The target is the molybdopterin synthase sulfur carrier subunit from Pseudomonadota: MNITVRYFASIREAMGTSSESLTTMATTVGALREELMARSEAAANALAHGKAVRMALNQEMCQGDAALKAGDEVAFFPPVTGG

The starting binder is an antibody Fv: VH: QVQLQESGPGLVKPSQTLSLTCSFSGFSGTPGLNVVGWIRQPSGKGLEWLAHIVLEDEKVYNPSLKSRLTISKDTSKNQVSLKITSVTAADTAVYFCAHLNAMTRDFDYWGQGTLVTVSS VL: DIQMTQSTSSLSASVGDRVTITCRASQSIHGLLNWYQQKPGKAVKLLIYYADELESGVPSRFSGSGSGTDYTLTISSLQQEDFATYFCQQDRDLPFTFGQGTKLEIK

Backbone model:
Amino acid sequence: MNITVRYFASIREAMGTSSESLTTMATTVGALREELMARSEAAANALAHGKAVRMALNQEMCQGDAALKAGDEVAFFPPVTGG
Amino acid sequence: QVQLQESGPGLVKPSQTLSLTCSFSGFSGTPGLNVVGWIRQPSGKGLEWLAHIVLEDEKVYNPSLKSRLTISKDTSKNQVSLKITSVTAADTAVYFCAHLNAMTRDFDYWGQGTLVTVSS
Amino acid sequence: DIQMTQSTSSLSASVGDRVTITCRASQSIHGLLNWYQQKPGKAVKLLIYYADELESGVPSRFSGSGSGTDYTLTISSLQQEDFATYFCQQDRDLPFTFGQGTKLEIK
Repeated sequence: MNITVRYFASIREAMGTSSESLTTMATTVGALREELMARSEAAANALAHGKAVRMALNQEMCQGDAALKAGDEVAFFPPVTGG
Repeated sequence: QVQLQESGPGLVKPSQTLSLTCSFSGFSGTPGLNVVGWIRQPSGKGLEWLAHIVLEDEKVYNPSLKSRLTISKDTSKNQVSLKITSVTAADTAVYFCAHLNAMTRDFDYWGQGTLVTVSS
Repeated sequence: DIQMTQSTSSLSASVGDRVTITCRASQSIHGLLNWYQQKPGKAVKLLIYYADELESGVPSRFSGSGSGTDYTLTISSLQQEDFATYFCQQDRDLPFTFGQGTKLEIK
């Protein structure tokens, strides 16, 4: 399925881009996060499960079990309370 | 549509506590994506960020003013409040509340501002 | 703290002119910069976020650019309603900080 991913703040800085379109076999936001982490060391570090990473699906806050469908937009961003 | 409106005392005496209220409406999405912040502007001067509160509950303060600031929310009234203790003439400013976009970290909607004068 | 400097406090231009307003950060902010418009007696308006993304409803004559420490706001053809003060703001680090503003006066 084709989806859009957006990166914000320090995650955008670490990923080197604000967005990307990709074809994925992931069916959940959490599976997509794991796929992105596997692509590079920068992504693995920026999206690591030990980091305070917030997720949104189509501009609604979500957890990793949120289901994906074609045309969805997923956002990764840090909390506004810190770095 | 998103709206924010400040209310405050207009005039406060030195050494007293300044209390401000932001009434808001029209926010969309979950509380974790909605943040209300306070920014002030002394006459003819620049903007200074004071504090913000994530409507889910987290609070952040400008370190230069942290000891004098308290931000709080009342979700039942759609209000955010700011208190500044021990005010001086340096606290005379127009005070704005604004919505902060939690993802892009910009202040995308602002109130009209309320003037507070600290004078004896 | 990251200091934001707008070296020009006041700028005069005529309707139809191309106007450029500059903003410099005390350290690299990697494009995490927003531009605002303030008119007397009006709510402050967001124009640009992420250095170059145009906010919805903002006229296309406004654009942003820059990287690292140096950023610009450009008005490609100045209109009467563009008389205002323009502020930059960095959102890379807390505390969020603003430039001191550039007042644009129309001749």

The site combines a hydrophobic patch (Phe8, Ala9, Met61, Phe77), the C-terminal tail around Pro79, Val80 and Thr81, and charged residues including Arg12 and Glu13 on a helix, Arg54 on a strand and Glu60 in a loop. Binder residues carry the prefix VH or VL, and residues without one belong to the target. Numbering runs sequentially along each chain.

Structures and effects on binding all come from computational prediction, so they are plausible estimates and not measurements. Each round mutates the best design so far, called the template, and is judged against it.

VH Leu33, in CDR-H1, lies against Glu60, Met61 and Phe77, while VL Leu94, in CDR-L3, touches Thr81. Does VH L33G + VL L94V raise binding?

It doesn't; it lowers predicted binding. The complex cannot be modelled with confidence, so the new contacts are unknown. Both mutations remove hydrophobic surface, but this round alone cannot divide the blame.

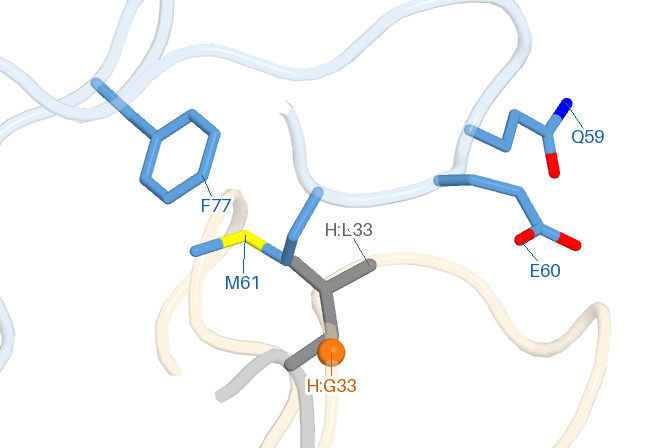
VH L33G, with the old side chain in gray, the new residue in orange, and the target's Gln59, Glu60, Met61 and Phe77 in blue. Here and below, any dashes link polar atoms that lie close in one sampled model; a bond that most other predictions lack is treated as absent in the text.

How does VH L33G alone, removing the same side chain from Glu60, Met61 and Phe77, alter the interaction?

The predicted interaction is diminished, again with no reliable structure. This mutation is therefore harmful without any help from VL L94V. Glycine probably leaves the hydrophobic patch uncovered and may also make the loop more flexible.

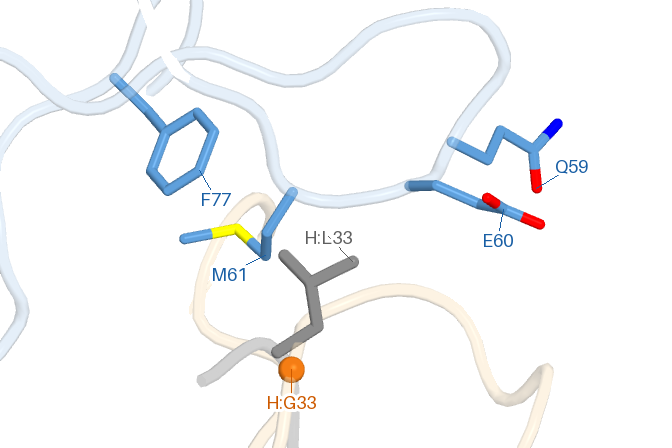
VH L33G beside the target's Gln59, Glu60, Met61 and Phe77.

VL Arg92, in CDR-L3, forms a salt bridge with Glu13. What does VL R92N do to the interaction?

Nothing notable; the modelled interaction holds, and the template is unchanged. The asparagine finds no lasting partner, while VH Leu33 picks up a contact with Gln59. The salt bridge seems to be worth little, as is common when water can solvate both charges.

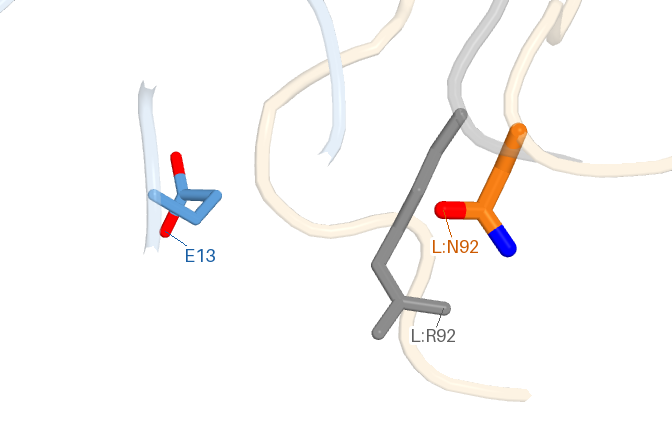
VL R92N with the target's Glu13.

VH Arg105, in CDR-H3, rests on Ala9 and hydrogen-bonds to the backbone of Pro79 and Gly82. Does VH R105F raise binding?

It doesn't; predicted binding falls sharply, and no dependable arrangement of the complex emerges. A phenyl ring cannot donate hydrogen bonds to backbone carbonyls, and its rigid bulk may fit poorly where a flexible arginine reaches the tail.

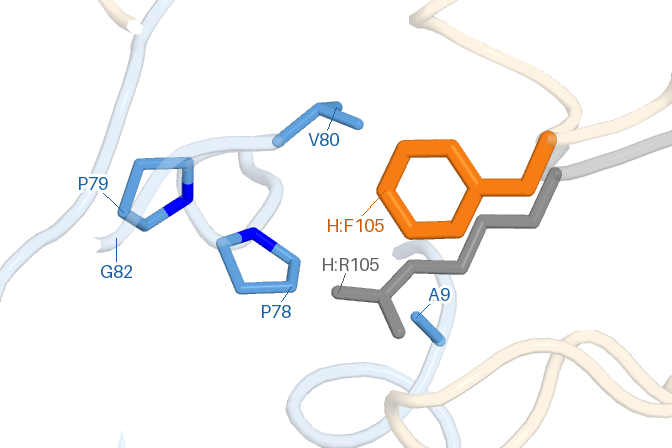
VH R105F with the target's Ala9, Pro78, Pro79, Val80 and Gly82.

In CDR-H2, VH His52 touches Val80 and hydrogen-bonds to its backbone, and VH Val60 touches Thr81. How does VH H52M+V60A alter the interaction?

The predicted interaction is enhanced, and both mutations enter the template. VH Met52 lies against Val80 without the hydrogen bond, and VH Ala60 still reaches Thr81. Elsewhere, VH Arg105 gains contact with Val80, and VH Leu33 with Gln59. A pliable nonpolar side chain and a smaller neighbor may seat the tail better, though neither mutation can be credited separately.

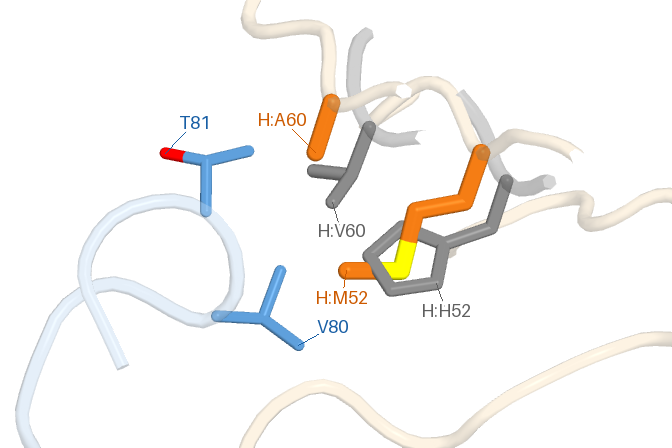
VH H52M+V60A with the target's Val80 and Thr81.

In this template, VH Arg105 sits against Ala9 and Val80. What does VH R105I do to the interaction?

It is predicted to loosen it. Isoleucine keeps the Val80 contact but loses Ala9. A short, branched side chain presumably cannot replace arginine's reach or its polar tip.

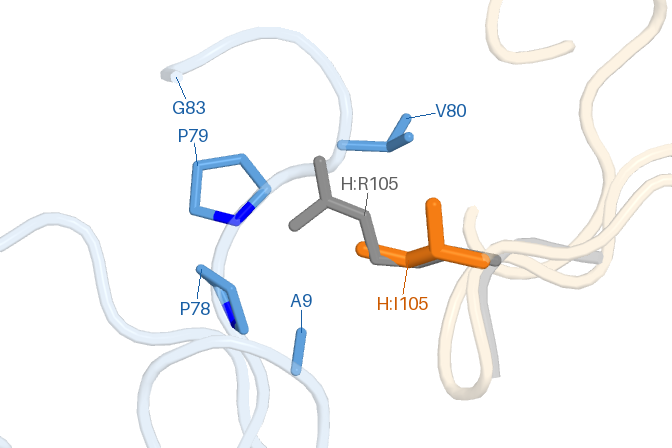
VH R105I with the target's Ala9, Pro78, Pro79, Val80 and Gly83.

VH Lys59, in CDR-H2, only grazes Thr81. Does VH K59N raise binding?

It doesn't; computed binding is flat, and the template keeps its lysine. Asparagine is just as marginal a neighbor of Thr81, which suggests that this position is too peripheral for the lost length and charge to matter.

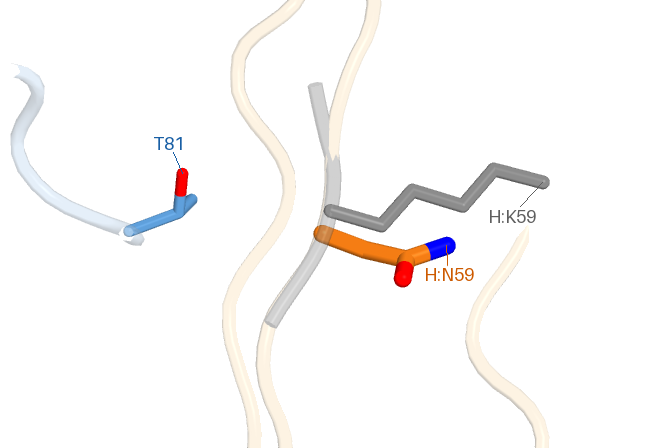
VH K59N with the target's Thr81.

VL Tyr50, in CDR-L2, lies along Arg12 and hydrogen-bonds to it. How does VL Y50R alter the interaction?

The modelled interaction is diminished. The new arginine ends up near the target's Arg6, so likely charge repulsion replaces the tyrosine's contacts. A new backbone hydrogen bond between VL His30 and Arg12 apparently does not make up the difference.

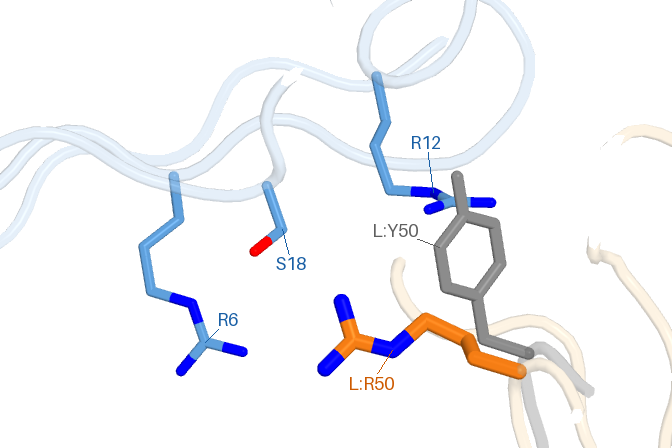
VL Y50R with the target's Arg6, Arg12 and Ser18.

What does VH R105L, replacing the arginine that touches Ala9 and Val80, do to the interaction?

It loosens the predicted interaction greatly. Leucine holds on to Val80 alone, and the CDR-H2 contacts shift: VH Val54 and VH Glu58 meet Val80, the latter also bonding to its backbone, while VH Ala60 leaves Thr81. Losing arginine's reach and polarity is again the likely cost, although the contacts do not clearly explain why leucine fares worse than isoleucine.

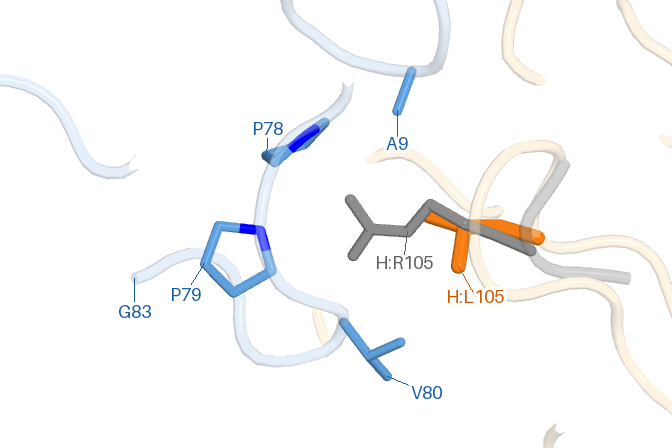
VH R105L with the target's Ala9, Pro78, Pro79, Val80 and Gly83.

VH Met103, in CDR-H3, nestles against Phe8 and Phe77. Does VH M103F raise binding?

It doesn't; it is expected to lower it. The ring keeps both partners and adds Ala56 and Ala75, and VH Val35 now reaches Val80. However, VH Thr30 loses contact with Glu60, and VH Arg105 with Val80. The stiffer, bulkier residue may gain its extra contacts by displacing other parts of the interface.

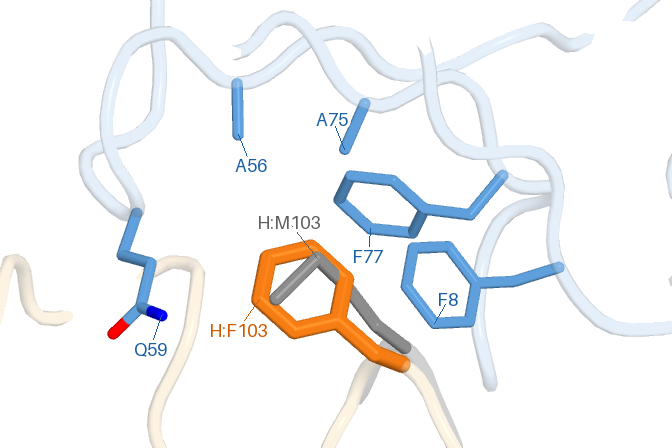
VH M103F with the target's Phe8, Ala56, Gln59, Ala75 and Phe77.

VH Thr30, in CDR-H1, touches Glu60 and hydrogen-bonds to the backbone of Met61. How does VH T30S alter the interaction?

The computed interaction is enhanced, and the mutation joins the template. Serine preserves the hydrogen bond and the Glu60 contact, and also settles against Met61. Dropping a methyl group while keeping the hydroxyl probably lets the loop fit more closely.

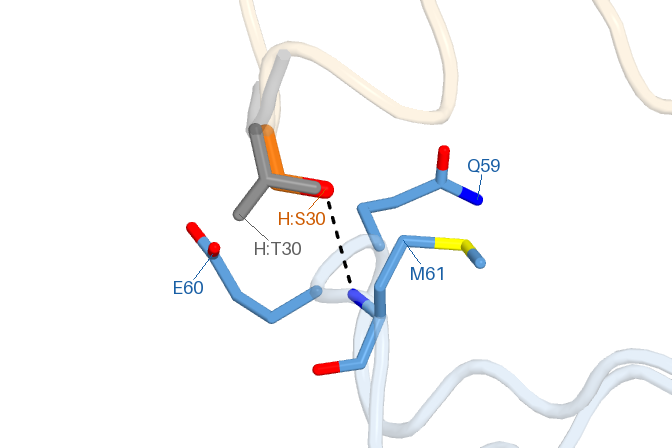
VH T30S with the target's Gln59, Glu60 and Met61.

VH Arg105 now touches Ala9 and Val80 and bonds to the Pro79 backbone, while VL Tyr50 leans on and bonds to Arg12. What does VH R105M + VL Y50D do to the interaction?

It is predicted to loosen it severely, leaving no trustworthy structure. Aspartate might seem a good partner for Arg12, but the pair gives up both an aromatic surface and a hydrogen bond to the tail. Either loss could be responsible.

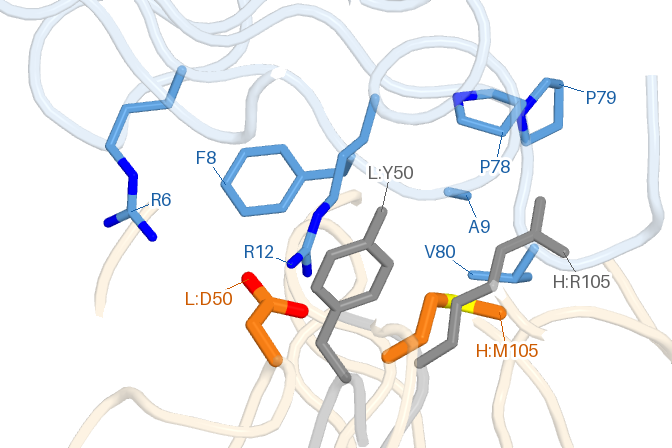
VH R105M + VL Y50D with target residues including Arg6, Ala9, Arg12, Pro79 and Val80.

VH Leu33 currently fits against Gln59, Met61 and Phe77. Does VH L33Y raise binding?

It doesn't; predicted binding is far lower. Tyrosine touches Gln59 and hydrogen-bonds to the backbone of Gln59 and Glu60, but abandons Met61 and Phe77. VH Ser30 also loses its bond to Met61. The ring seems too large for leucine's place, and the new polar contacts look like a poor trade.

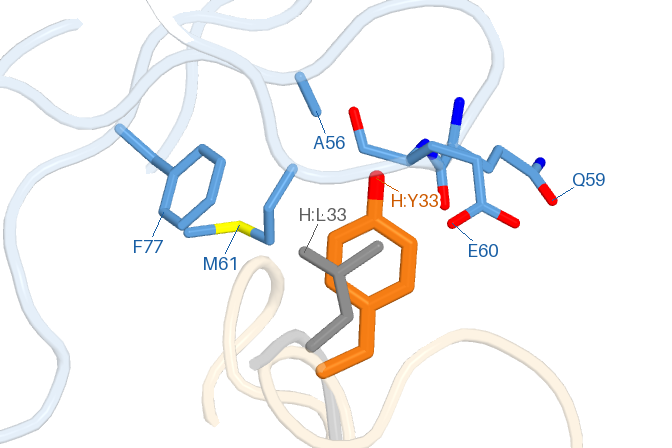
VH L33Y with the target's Ala56, Gln59, Glu60, Met61 and Phe77.

How does VH L33E, putting a charge where leucine meets Gln59, Met61 and Phe77, alter the interaction?

The modelled interaction is greatly diminished. Glutamate touches Met61 and bonds to its backbone, but no longer reaches Gln59 or Phe77. The hydrogen bond from VH Ser30 to Met61 disappears, as does a salt bridge between VL Glu53 and Arg12. A carboxylate is probably costly to bury against this nonpolar surface.

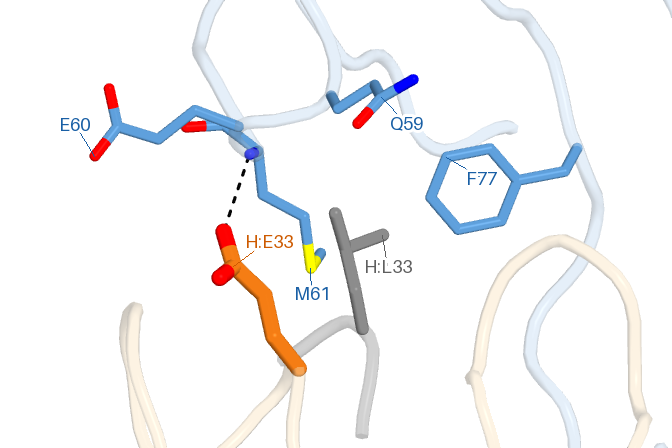
VH L33E with the target's Gln59, Glu60, Met61 and Phe77.

VH Ser30 contacts Glu60 and Met61 and bonds to the latter's backbone, close to where VH Leu33 covers Gln59, Met61 and Phe77. What does VH S30K+L33Y do to the interaction?

It loosens the computed interaction markedly. The lysine touches only Glu60, without forming a salt bridge, the tyrosine touches only Met61, and VH Arg105 slips off Val80. Since VH L33Y is very damaging by itself, the lysine's share is unclear, but it provides no rescue.

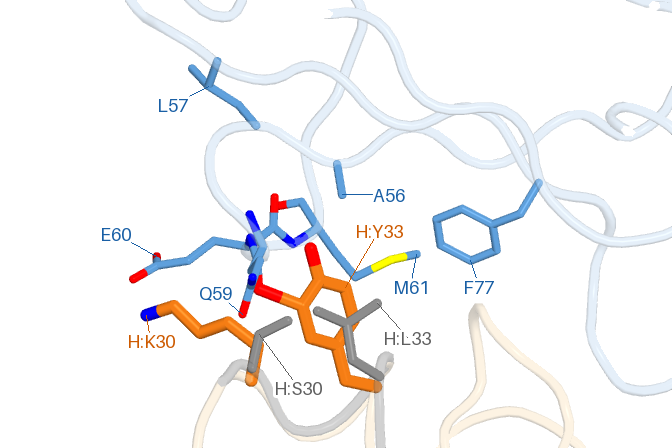
VH S30K+L33Y with target residues including Gln59, Glu60, Met61 and Phe77.

Does VH S30W, replacing the serine that touches Glu60 and bonds to the Met61 backbone, raise binding?

It doesn't; expected binding drops steeply. Tryptophan retains Glu60 but loses Met61 altogether, and VH Glu58 no longer rests on Thr81. As with the step from threonine to serine, this points to a tight space suited to a small hydrogen-bonding residue.

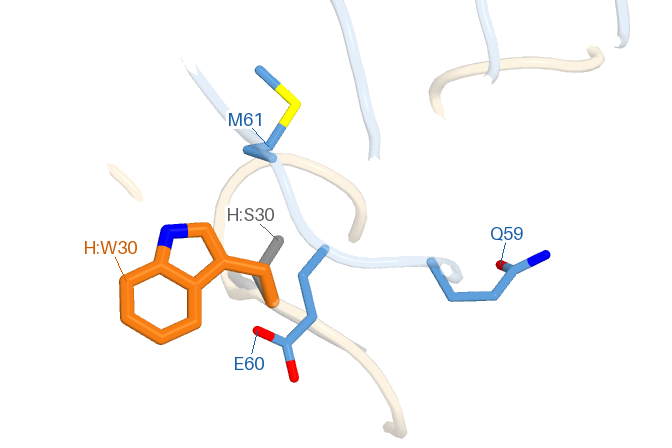
VH S30W with the target's Gln59, Glu60 and Met61.

How does VH R105M alone, replacing the arginine that contacts Ala9, Val80 and the Pro79 backbone, alter the interaction?

The predicted interaction is strongly diminished, and the binder's placement is too uncertain to assign contacts. Methionine is long and flexible, so the missing feature is probably arginine's charged, hydrogen-bonding tip. This mutation could account for the earlier result with VL Y50D, whose own effect remains unknown.

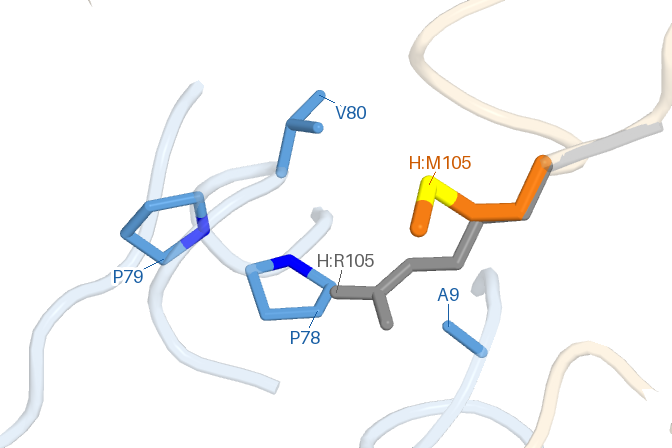
VH R105M with the target's Ala9, Pro78, Pro79 and Val80.

VL Asp91, in CDR-L3, makes no persistent contact with the target. What does VL D91S do to the interaction?

It tightens the predicted interaction greatly, and the mutation is kept. Serine makes no persistent contact either. VL Arg92 now packs against Glu13, while VH Arg105 loses Ala9 and VL Glu53 loses its salt bridge to Arg12. These shifts do not explain so large a gain. One possibility is that removing a poorly accommodated negative charge helps the surrounding loops settle.

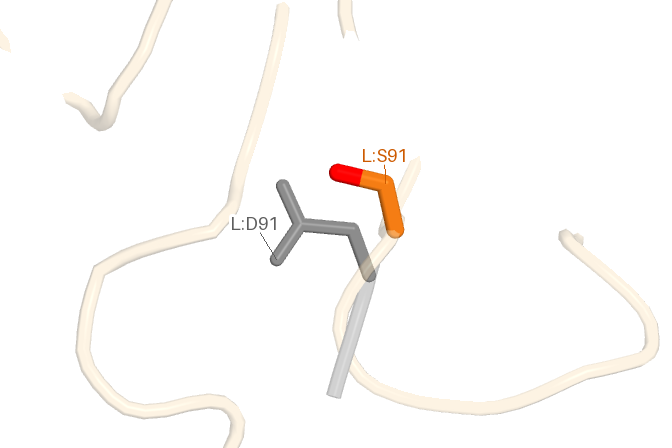
VL D91S, with no target residue near enough to be drawn.

The best design overall carries VH T30S+H52M+V60A and VL D91S, and is predicted to bind far better than the start, with a confidently modelled interface: VH: QVQLQESGPGLVKPSQTLSLTCSFSGFSGSPGLNVVGWIRQPSGKGLEWLAMIVLEDEKAYNPSLKSRLTISKDTSKNQVSLKITSVTAADTAVYFCAHLNAMTRDFDYWGQGTLVTVSS VL: DIQMTQSTSSLSASVGDRVTITCRASQSIHGLLNWYQQKPGKAVKLLIYYADELESGVPSRFSGSGSGTDYTLTISSLQQEDFATYFCQQSRDLPFTFGQGTKLEIK

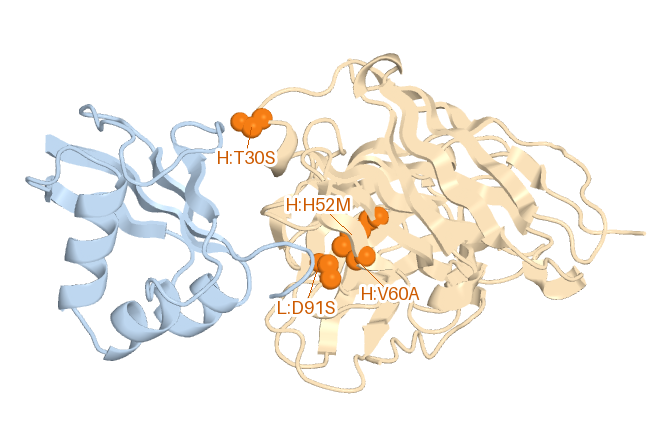
The final complex, with the target in pale blue, the binder in pale orange, and side chains that differ from the start as orange spheres.

The predictions favor a binder that covers the hydrophobic patch with medium-sized, nonaromatic side chains: VH Leu33 on Met61 and Phe77, and VH Met103 on Phe8 and Phe77. Beside them, the small hydroxyl side chain of VH Ser30 bonds to Glu60 and the Met61 backbone. At the tail they favor VH Arg105, which bonds to the Pro79 backbone and outperforms every nonpolar replacement tried, along with the pairing of VH Met52 and VH Ala60 against Val80 and Thr81. VH Glu58 bridges to Arg54 and bonds to Thr81, though no round tests it.

On the light chain, they favor aromatic VL Tyr50 against Arg12, and neutral serine over aspartate at VL position 91, just outside the contact surface. VL Arg92 and VH Lys59 both tolerate asparagine. The changes to avoid are glycine, tyrosine or glutamate at VH position 33, extra bulk at VH positions 30 and 103, a nonpolar residue at VH position 105, and a positive charge at VL position 50, near the target's Arg6.